Researcher: The site on this cupin domain-containing protein from Alteromonadales mixes greasy and aromatic side chains with acidic and polar ones. How does a nanobody cover the former without leaving the latter short of partners?

The target sequence is: MLKKQNLFGQIPADLTVEVFDILYQKHGVTIERIVSNGQSSPEQGWYQQSHDEWVIVLQGSASLGFETEDDVQLAAGEHILIPSMMKHKVVTTSSNPPTIWLAVHVNNPAGCCADNADGTAL

The starting nanobody is: QVQLQESGGGLVQAGGSLRLSCAASGTDISFYDMGWYRQAPGKQREWVAGISTNGRTTYADFVKGRFTISRDNAKNTVFLQMNSLKPEDTAVYYCNRLTLFPGGGGLPWGKGTQVTVSS

Predicted starting complex, target first:
Amino acid sequence: MLKKQNLFGQIPADLTVEVFDILYQKHGVTIERIVSNGQSSPEQGWYQQSHDEWVIVLQGSASLGFETEDDVQLAAGEHILIPSMMKHKVVTTSSNPPTIWLAVHVNNPAGCCADNADGTAL
Amino acid sequence: QVQLQESGGGLVQAGGSLRLSCAASGTDISFYDMGWYRQAPGKQREWVAGISTNGRTTYADFVKGRFTISRDNAKNTVFLQMNSLKPEDTAVYYCNRLTLFPGGGGLPWGKGTQVTVSS
Repeated sequence: MLKKQNLFGQIPADLTVEVFDILYQKHGVTIERIVSNGQSSPEQGWYQQSHDEWVIVLQGSASLGFETEDDVQLAAGEHILIPSMMKHKVVTTSSNPPTIWLAVHVNNPAGCCADNADGTAL
Repeated sequence: QVQLQESGGGLVQAGGSLRLSCAASGTDISFYDMGWYRQAPGKQREWVAGISTNGRTTYADFVKGRFTISRDNAKNTVFLQMNSLKPEDTAVYYCNRLTLFPGGGGLPWGKGTQVTVSS
């Protein structure tokens, strides 16, 4: 059965921590909504992942930090592709209103496209 | 219902070893980069180690060389081998998904497993 939903609807009242909602998760793809309310990464440390992540801000604003690039500001409607292995973190997220994000993760399956012992590429 | 259950903690003398396990149910962790976090009394929860969906590992500077993270996707489980333990490693250890967002998570936090390192 088809079910229409609204990414701006059903925003949790309790935003003491970020809230994640999985919208789709099959075939190495995860699509999720994230709601932030002023949370930011710790001053120390970076997040680094082995897959591409495309992310858009739908409401509010945020700033992303990168190890070797300038910070990127995202207003509502703005999006960025974070390539695999690029170190990044969340510098700021807005409150009043909360930040609503949509993220798309594209993972390669384990063992996909790896060379085997006889040198054949997948 | 998604649950994360940490185990393997305990009391150990400095220089000792422990192996932590994190068993997931209600979700397939093969979709996620996974990590270990710890929280000492009066401190914020902090990232310890991470493992990507394809097995690449990363470690916080304070534990590099002493801990090894691993995963067994068939068992829906993540492990942390902790060697050369120090009193400052005393904390409750939690697993969760690694994400862009600093709260870690995206999955409900488990109760954690207490690690206590005596001098």

Modeller: At the outset, the binder's CDR3 puts Leu100 and Phe101 against the target's hydrophobic strand residues, and its Arg97 pairs with target Glu32. CDR1 and CDR2 add hydrogen bonds nearby. Numbering is sequential along each chain, with no antibody scheme. All the complexes are computed, so the structures and binding outcomes are predictions rather than measurements. Each variant is compared with the template, the best design so far.

Researcher: What happens with Ser52Asp and Thr53Ser in the binder's CDR2, plus Gly106His in CDR3?

Modeller: The combination is predicted to be damaging. In the template, Ser52 hydrogen-bonds to target Ser50, while Thr53 and Gly106 graze target Asn107 and Phe20, respectively. The variant cannot be placed reliably, and no single replacement can be blamed.

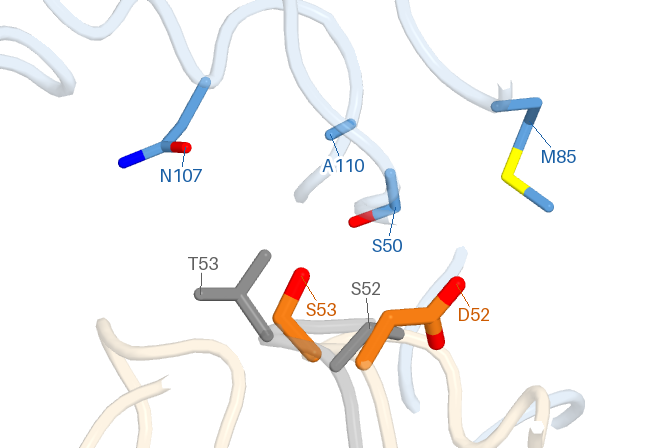
Thr53Ser and Ser52Asp near target Ser50, Met85 and Asn107, with old side chains gray, new ones orange and target residues blue. Each close-up shows one of several predicted models, with close polar atoms joined by dashes; the text goes by what most predictions agree on, which may be fewer bonds.

Researcher: And Leu100Met in CDR3?

Modeller: It is predicted to be strongly advantageous and becomes the template. Leucine rests against target Leu64, His88 and Val90. Methionine keeps those, reaches target Tyr47 and Ile82, and adds a backbone hydrogen bond to target Ser41, though binder Thr99 eases off target Phe20. The longer, unbranched side chain probably fills this largely hydrophobic pocket better.

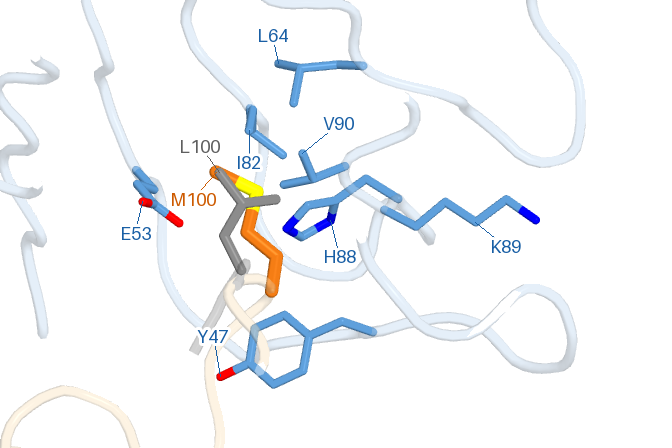
Leu100Met among target Tyr47, Leu64, Ile82, His88 and Val90.

Researcher: What about Gly106Ala, further along that loop?

Modeller: This is predicted to be severely damaging. Alanine, like glycine, only brushes target Phe20, and binder Pro102 trades target Glu18 for Gln39. Such small changes hardly explain the loss. Perhaps the loop needs a backbone conformation that glycine adopts most easily.

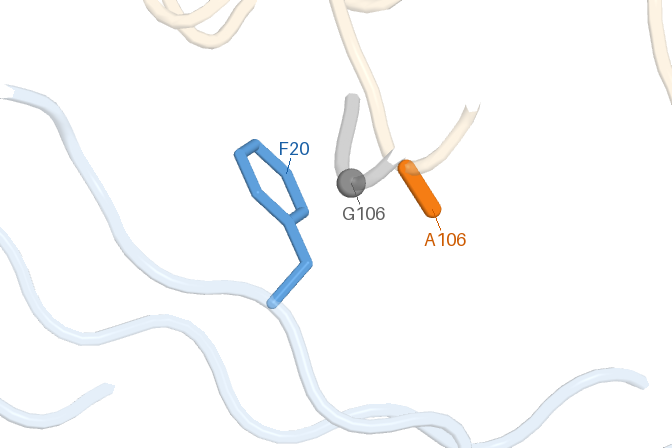
Gly106Ala beside target Phe20.

Researcher: How does Gly106Arg compare with the template?

Modeller: It too is predicted to be very damaging. Glycine's light touch on target Phe20 gives way to an uncertain complex. Since both a methyl group and a long charged chain do badly, losing glycine itself may be the problem.

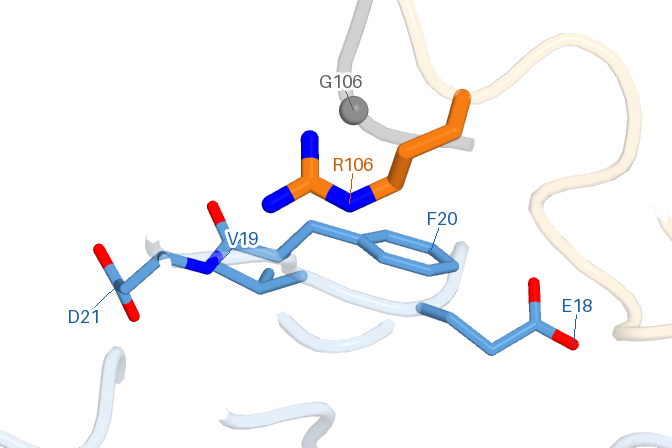
Gly106Arg laid onto the template's pose, near target Glu18, Phe20 and Asp21.

Researcher: What does Phe101Leu do in CDR3?

Modeller: The replacement is predicted to be highly damaging. The binder's phenylalanine lies against target Glu18, Phe20, Ile34, Val90 and Trp101, whereas leucine yields no dependable pose. Greasiness alone seems insufficient, and this partly aromatic pocket probably needs the broad, flat ring.

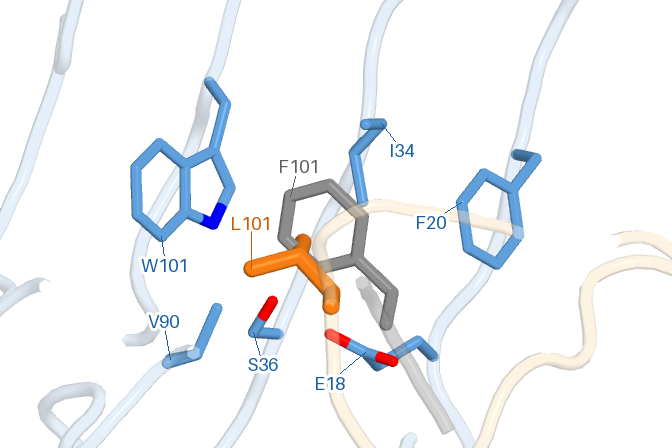
Phe101Leu among target Glu18, Phe20, Ile34, Val90 and Trp101.

Researcher: Suppose Phe101Leu comes with Tyr32Arg in CDR1?

Modeller: The pair is predicted to be severely damaging. Besides the ring at 101, it removes the tyrosine that hydrogen-bonds to target Gln25, and the binder's position becomes unclear. Phe101Leu is very costly alone, so arginine's own effect is unknown.

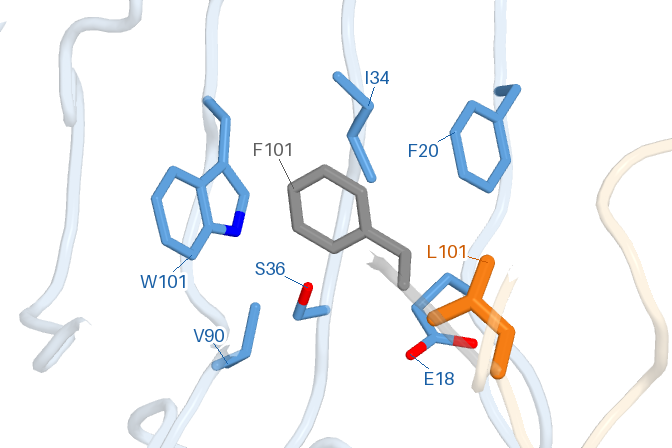
Phe101Leu laid onto the template's pose, near target Phe20, Ile34, Val90 and Trp101.

Researcher: How do Phe31Tyr in CDR1, Arg56Lys in CDR2 and Pro102Thr in CDR3 fare?

Modeller: Together they are predicted to be damaging. Tyr31 keeps target Gln25 but exchanges Lys26 for Gly28. Lys56 holds target Met85 and lets go of Ser50. Where proline meets target Glu18, Ser40 and Ser41, Thr102 meets Glu18 and Phe20, with a backbone hydrogen bond to Glu18. These mixed gains and losses single out no culprit.

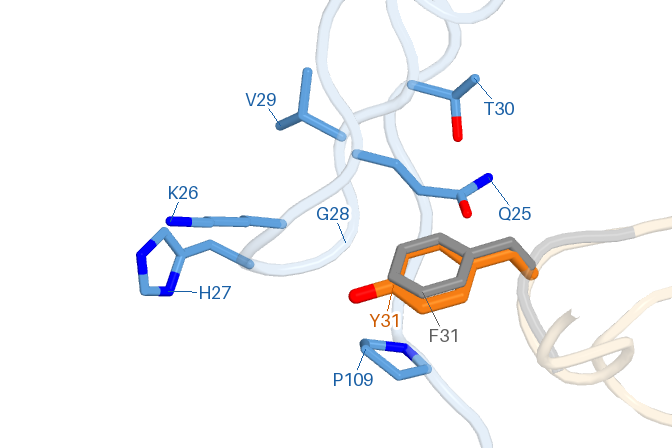
Phe31Tyr beside target Gln25, Lys26 and Gly28.

Researcher: And Thr99Trp with Phe101Met, both in CDR3?

Modeller: That variant is predicted to be very damaging. Thr99 only skims target Tyr47, while Phe101 fills the pocket by target Phe20 and Trp101. No credible arrangement emerges for their replacements. Losing the phenylalanine is a plausible cause, but the bulky tryptophan could also crowd the loop.

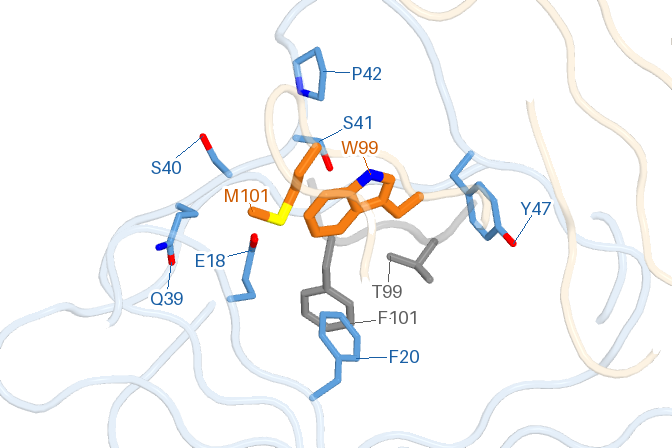
Phe101Met and Thr99Trp laid onto the template's pose, near target Glu18, Phe20 and Tyr47.

Researcher: What about Arg97Lys in CDR3?

Modeller: Lysine is predicted to be tolerated, with about the same result, and the template stays. Arginine's salt bridge to target Glu32 disappears, and the shorter lysine merely grazes target Ile22. Meanwhile binder Tyr37 gains contact with target Tyr47, and Pro102 with target Gln39. Either those compensate or the bridge contributes little.

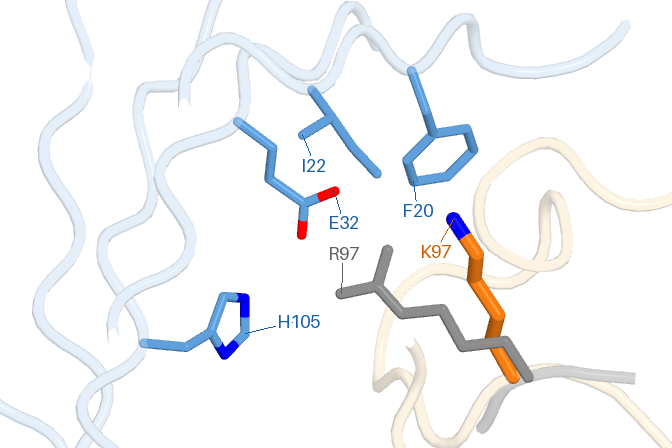
Arg97Lys near target Phe20, Ile22 and Glu32.

Researcher: Take Met100Phe, Phe101Leu and Pro102Val together.

Modeller: They are predicted to be highly damaging. The template's residues occupy both hydrophobic pockets and touch target Ser40 and Ser41, but the variant has no trustworthy placement. A ring at 100 does not rescue the loss of one at 101, although Phe100 and Val102 cannot be judged separately.

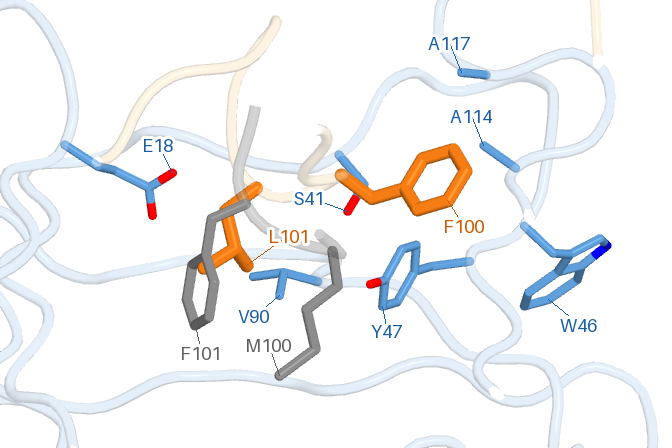
Met100Phe and Phe101Leu near target Glu18, Ser41, Tyr47 and Val90.

Researcher: And Tyr32Ser with Phe101Ile?

Modeller: These are predicted to be severely damaging. The tyrosine bonded to target Gln25 and the ring beside target Trp101 both go, leaving the complex unresolved. This fits a need for phenylalanine at 101, though serine may share the blame.

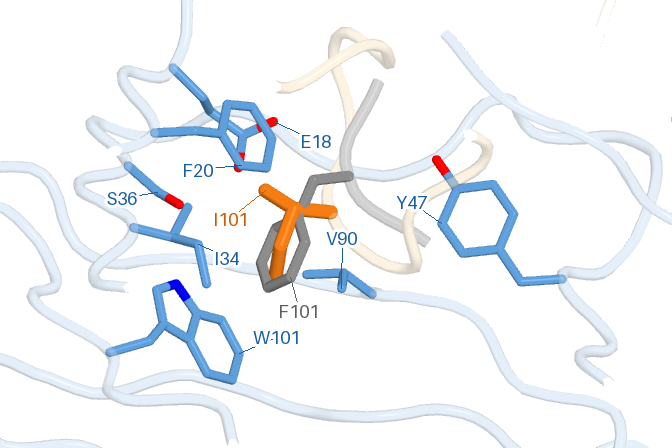
Phe101Ile among target Phe20, Ile34, Val90 and Trp101.

Researcher: What comes of Arg56Ile with Thr99Ser?

Modeller: The pair is predicted to be tolerated, without enough change to displace the template. Ile56 retains arginine's contact with target Ser50 but loses Met85. Ser99 brushes target Tyr47, as threonine does, and also Phe20. Neither a positive charge at 56 nor threonine's methyl group appears essential.

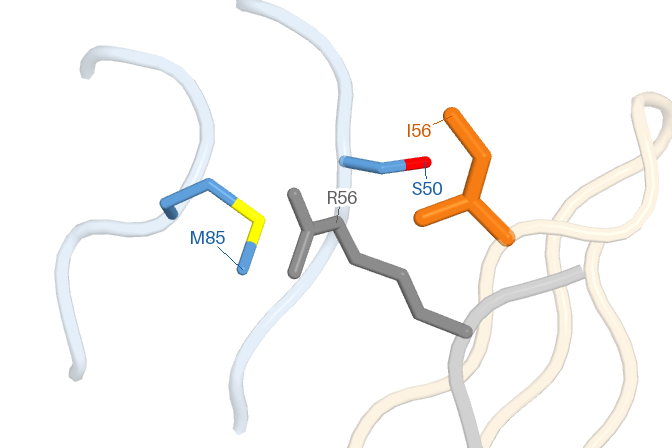
Arg56Ile beside target Ser50 and Met85.

Researcher: What if Phe31Tyr is paired with Ser52Asp?

Modeller: This pairing is predicted to be advantageous, and both enter the template. Tyr31 keeps phenylalanine's contacts with target Gln25 and Lys26, adds Gly28 and Val29, and hydrogen-bonds to the backbone of target His27. Asp52 preserves serine's bond to target Ser50. The added hydroxyl suits a turn with available backbone groups, but the credit cannot be divided. Both replacements also appear in the earlier damaging combinations, so context matters.

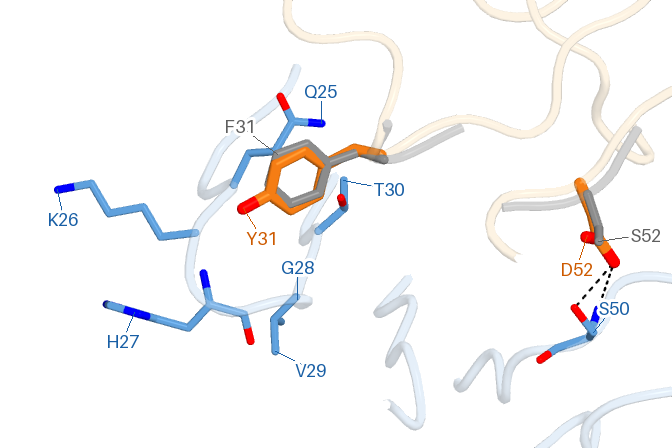
Phe31Tyr and Ser52Asp with target Gln25, Lys26, His27, Gly28, Val29 and Ser50.

Researcher: How about Thr99Asp with Gly106Leu?

Modeller: The result is predicted to be very damaging. Threonine lightly touches target Phe20 and Tyr47, whereas aspartate brings its negative charge near target Glu32 and Glu53. Leu106 makes fuller contact with target Phe20 than glycine does. Charge repulsion, the lost glycine or both probably outweigh that gain.

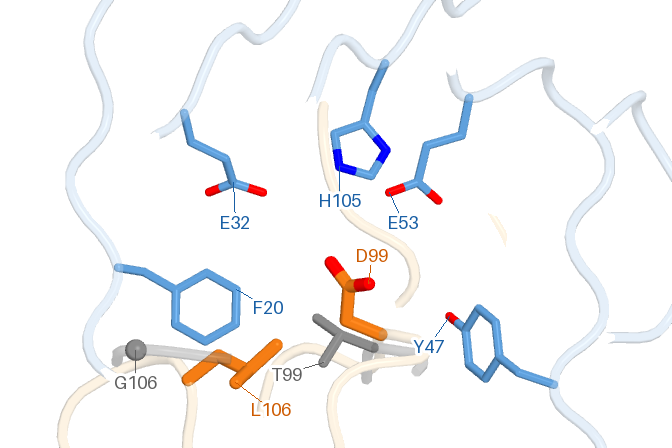
Thr99Asp and Gly106Leu near target Phe20, Glu32, Tyr47 and Glu53.

Researcher: And Gly103Ser, also in CDR3?

Modeller: Serine is predicted to be advantageous here and is carried forward. Glycine offers a backbone hydrogen bond to target Glu18. Serine keeps it, bonds to that residue's backbone and side chain, and nestles against target Val17. Binder Pro102 gains target Val90, while Met100 loses its bond to target Ser41. A small hydroxyl side chain seems well matched to this acidic loop.

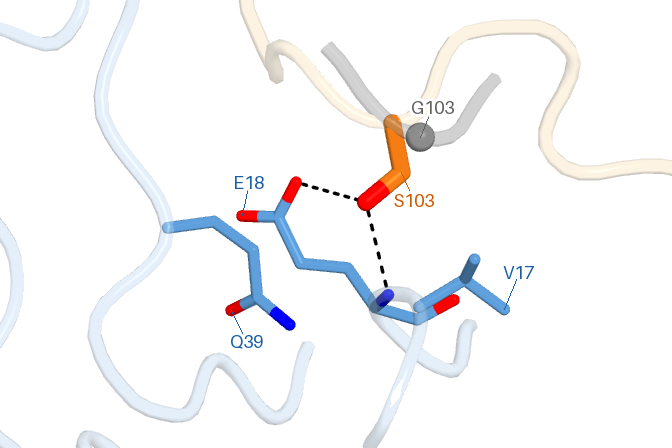
Gly103Ser with target Val17, Glu18 and Gln39.

Researcher: What follows from Asp33Val in CDR1, with Pro102Ser and Gly105Met in CDR3?

Modeller: The set is predicted to be advantageous and makes a new template. Val33 gives up aspartate's hydrogen bond to target Tyr47 and only skims target Gln49 and His51. Ser102 exchanges proline's broad contacts for a backbone hydrogen bond to target Glu18. Met105 grazes target Phe20, where glycine has no steady partner.

The binder also shifts. Its Asp52 bonds to the backbone of target Ser50, Arg97 meets target Phe20, and Met100 regains target Ser41, while Leu98 loses its backbone bond to target Tyr47. The benefit may come from this resettling, and no replacement can claim it alone.

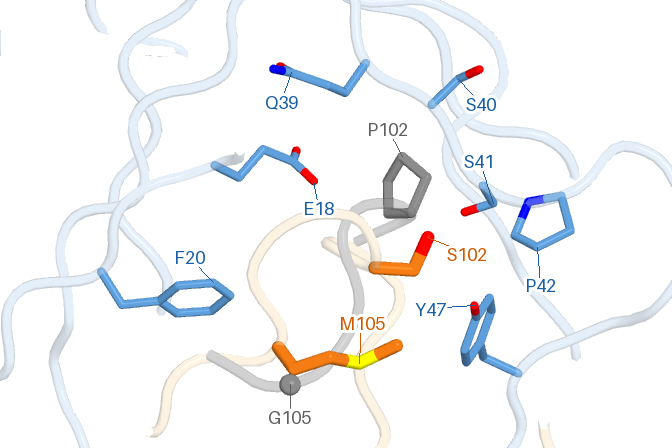
Pro102Ser and Gly105Met near target Glu18, Phe20, Gln39 and Ser41.

Researcher: And Tyr31Phe and Val33Asn, with Gly104Glu in CDR3?

Modeller: That combination is predicted to be highly damaging. Phe31 retains only target Gln25, with a backbone hydrogen bond, and loses tyrosine's hold on the turn. Asn33 bonds to target His51, which valine merely brushes. Glu104 rests on target Val17, where glycine skims Val17, Glu18 and Phe20.

The pose moves, and binder Trp47 and Thr58 engage target Gln48. However, binder Tyr32 loses its bond to target Gln25, Asp52 its bond to the target Ser50 backbone, and Thr53 its contact with target Asn107. Those losses may explain the outcome, but their cause is not isolated.

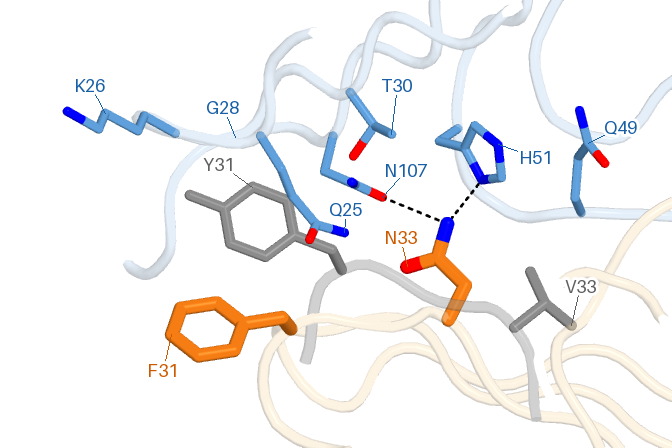
Tyr31Phe and Val33Asn near target Gln25, Lys26, Gly28, Gln49 and His51.

Researcher: Which design comes out best overall?

Modeller: The one carrying Phe31Tyr, Asp33Val, Ser52Asp, Leu100Met, Pro102Ser, Gly103Ser and Gly105Met. It is predicted to be far better than the start, with a confidently modelled interface.

Its sequence is: QVQLQESGGGLVQAGGSLRLSCAASGTDISYYVMGWYRQAPGKQREWVAGIDTNGRTTYADFVKGRFTISRDNAKNTVFLQMNSLKPEDTAVYYCNRLTMFSSGMGLPWGKGTQVTVSS

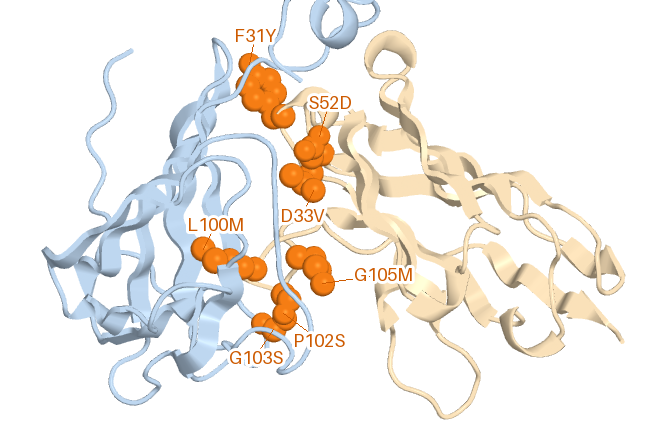
The whole final complex, with the target pale blue, the binder pale orange and side chains that differ from the start as orange spheres.

Researcher: So what does this target want from a binder?

Modeller: The predictions favor a hydrophobic CDR3 anchor: flexible Met100 among target Tyr47, Leu64, Ile82, His88 and Val90, and aromatic Phe101 against target Phe20, Ile34, Val90 and Trp101. Around it they favor hydrogen bonds, from Ser103 to target Glu18 and, with less isolated evidence, from Tyr31 and Tyr32 to the target's Gln25–His27 stretch and Asp52 to target Ser50. Binder positions 56 and 97 appear more forgiving. The predictions argue against an aliphatic side chain at 101, against replacing Gly106 and, more tentatively, against a negative charge at 99 beside the target's glutamates.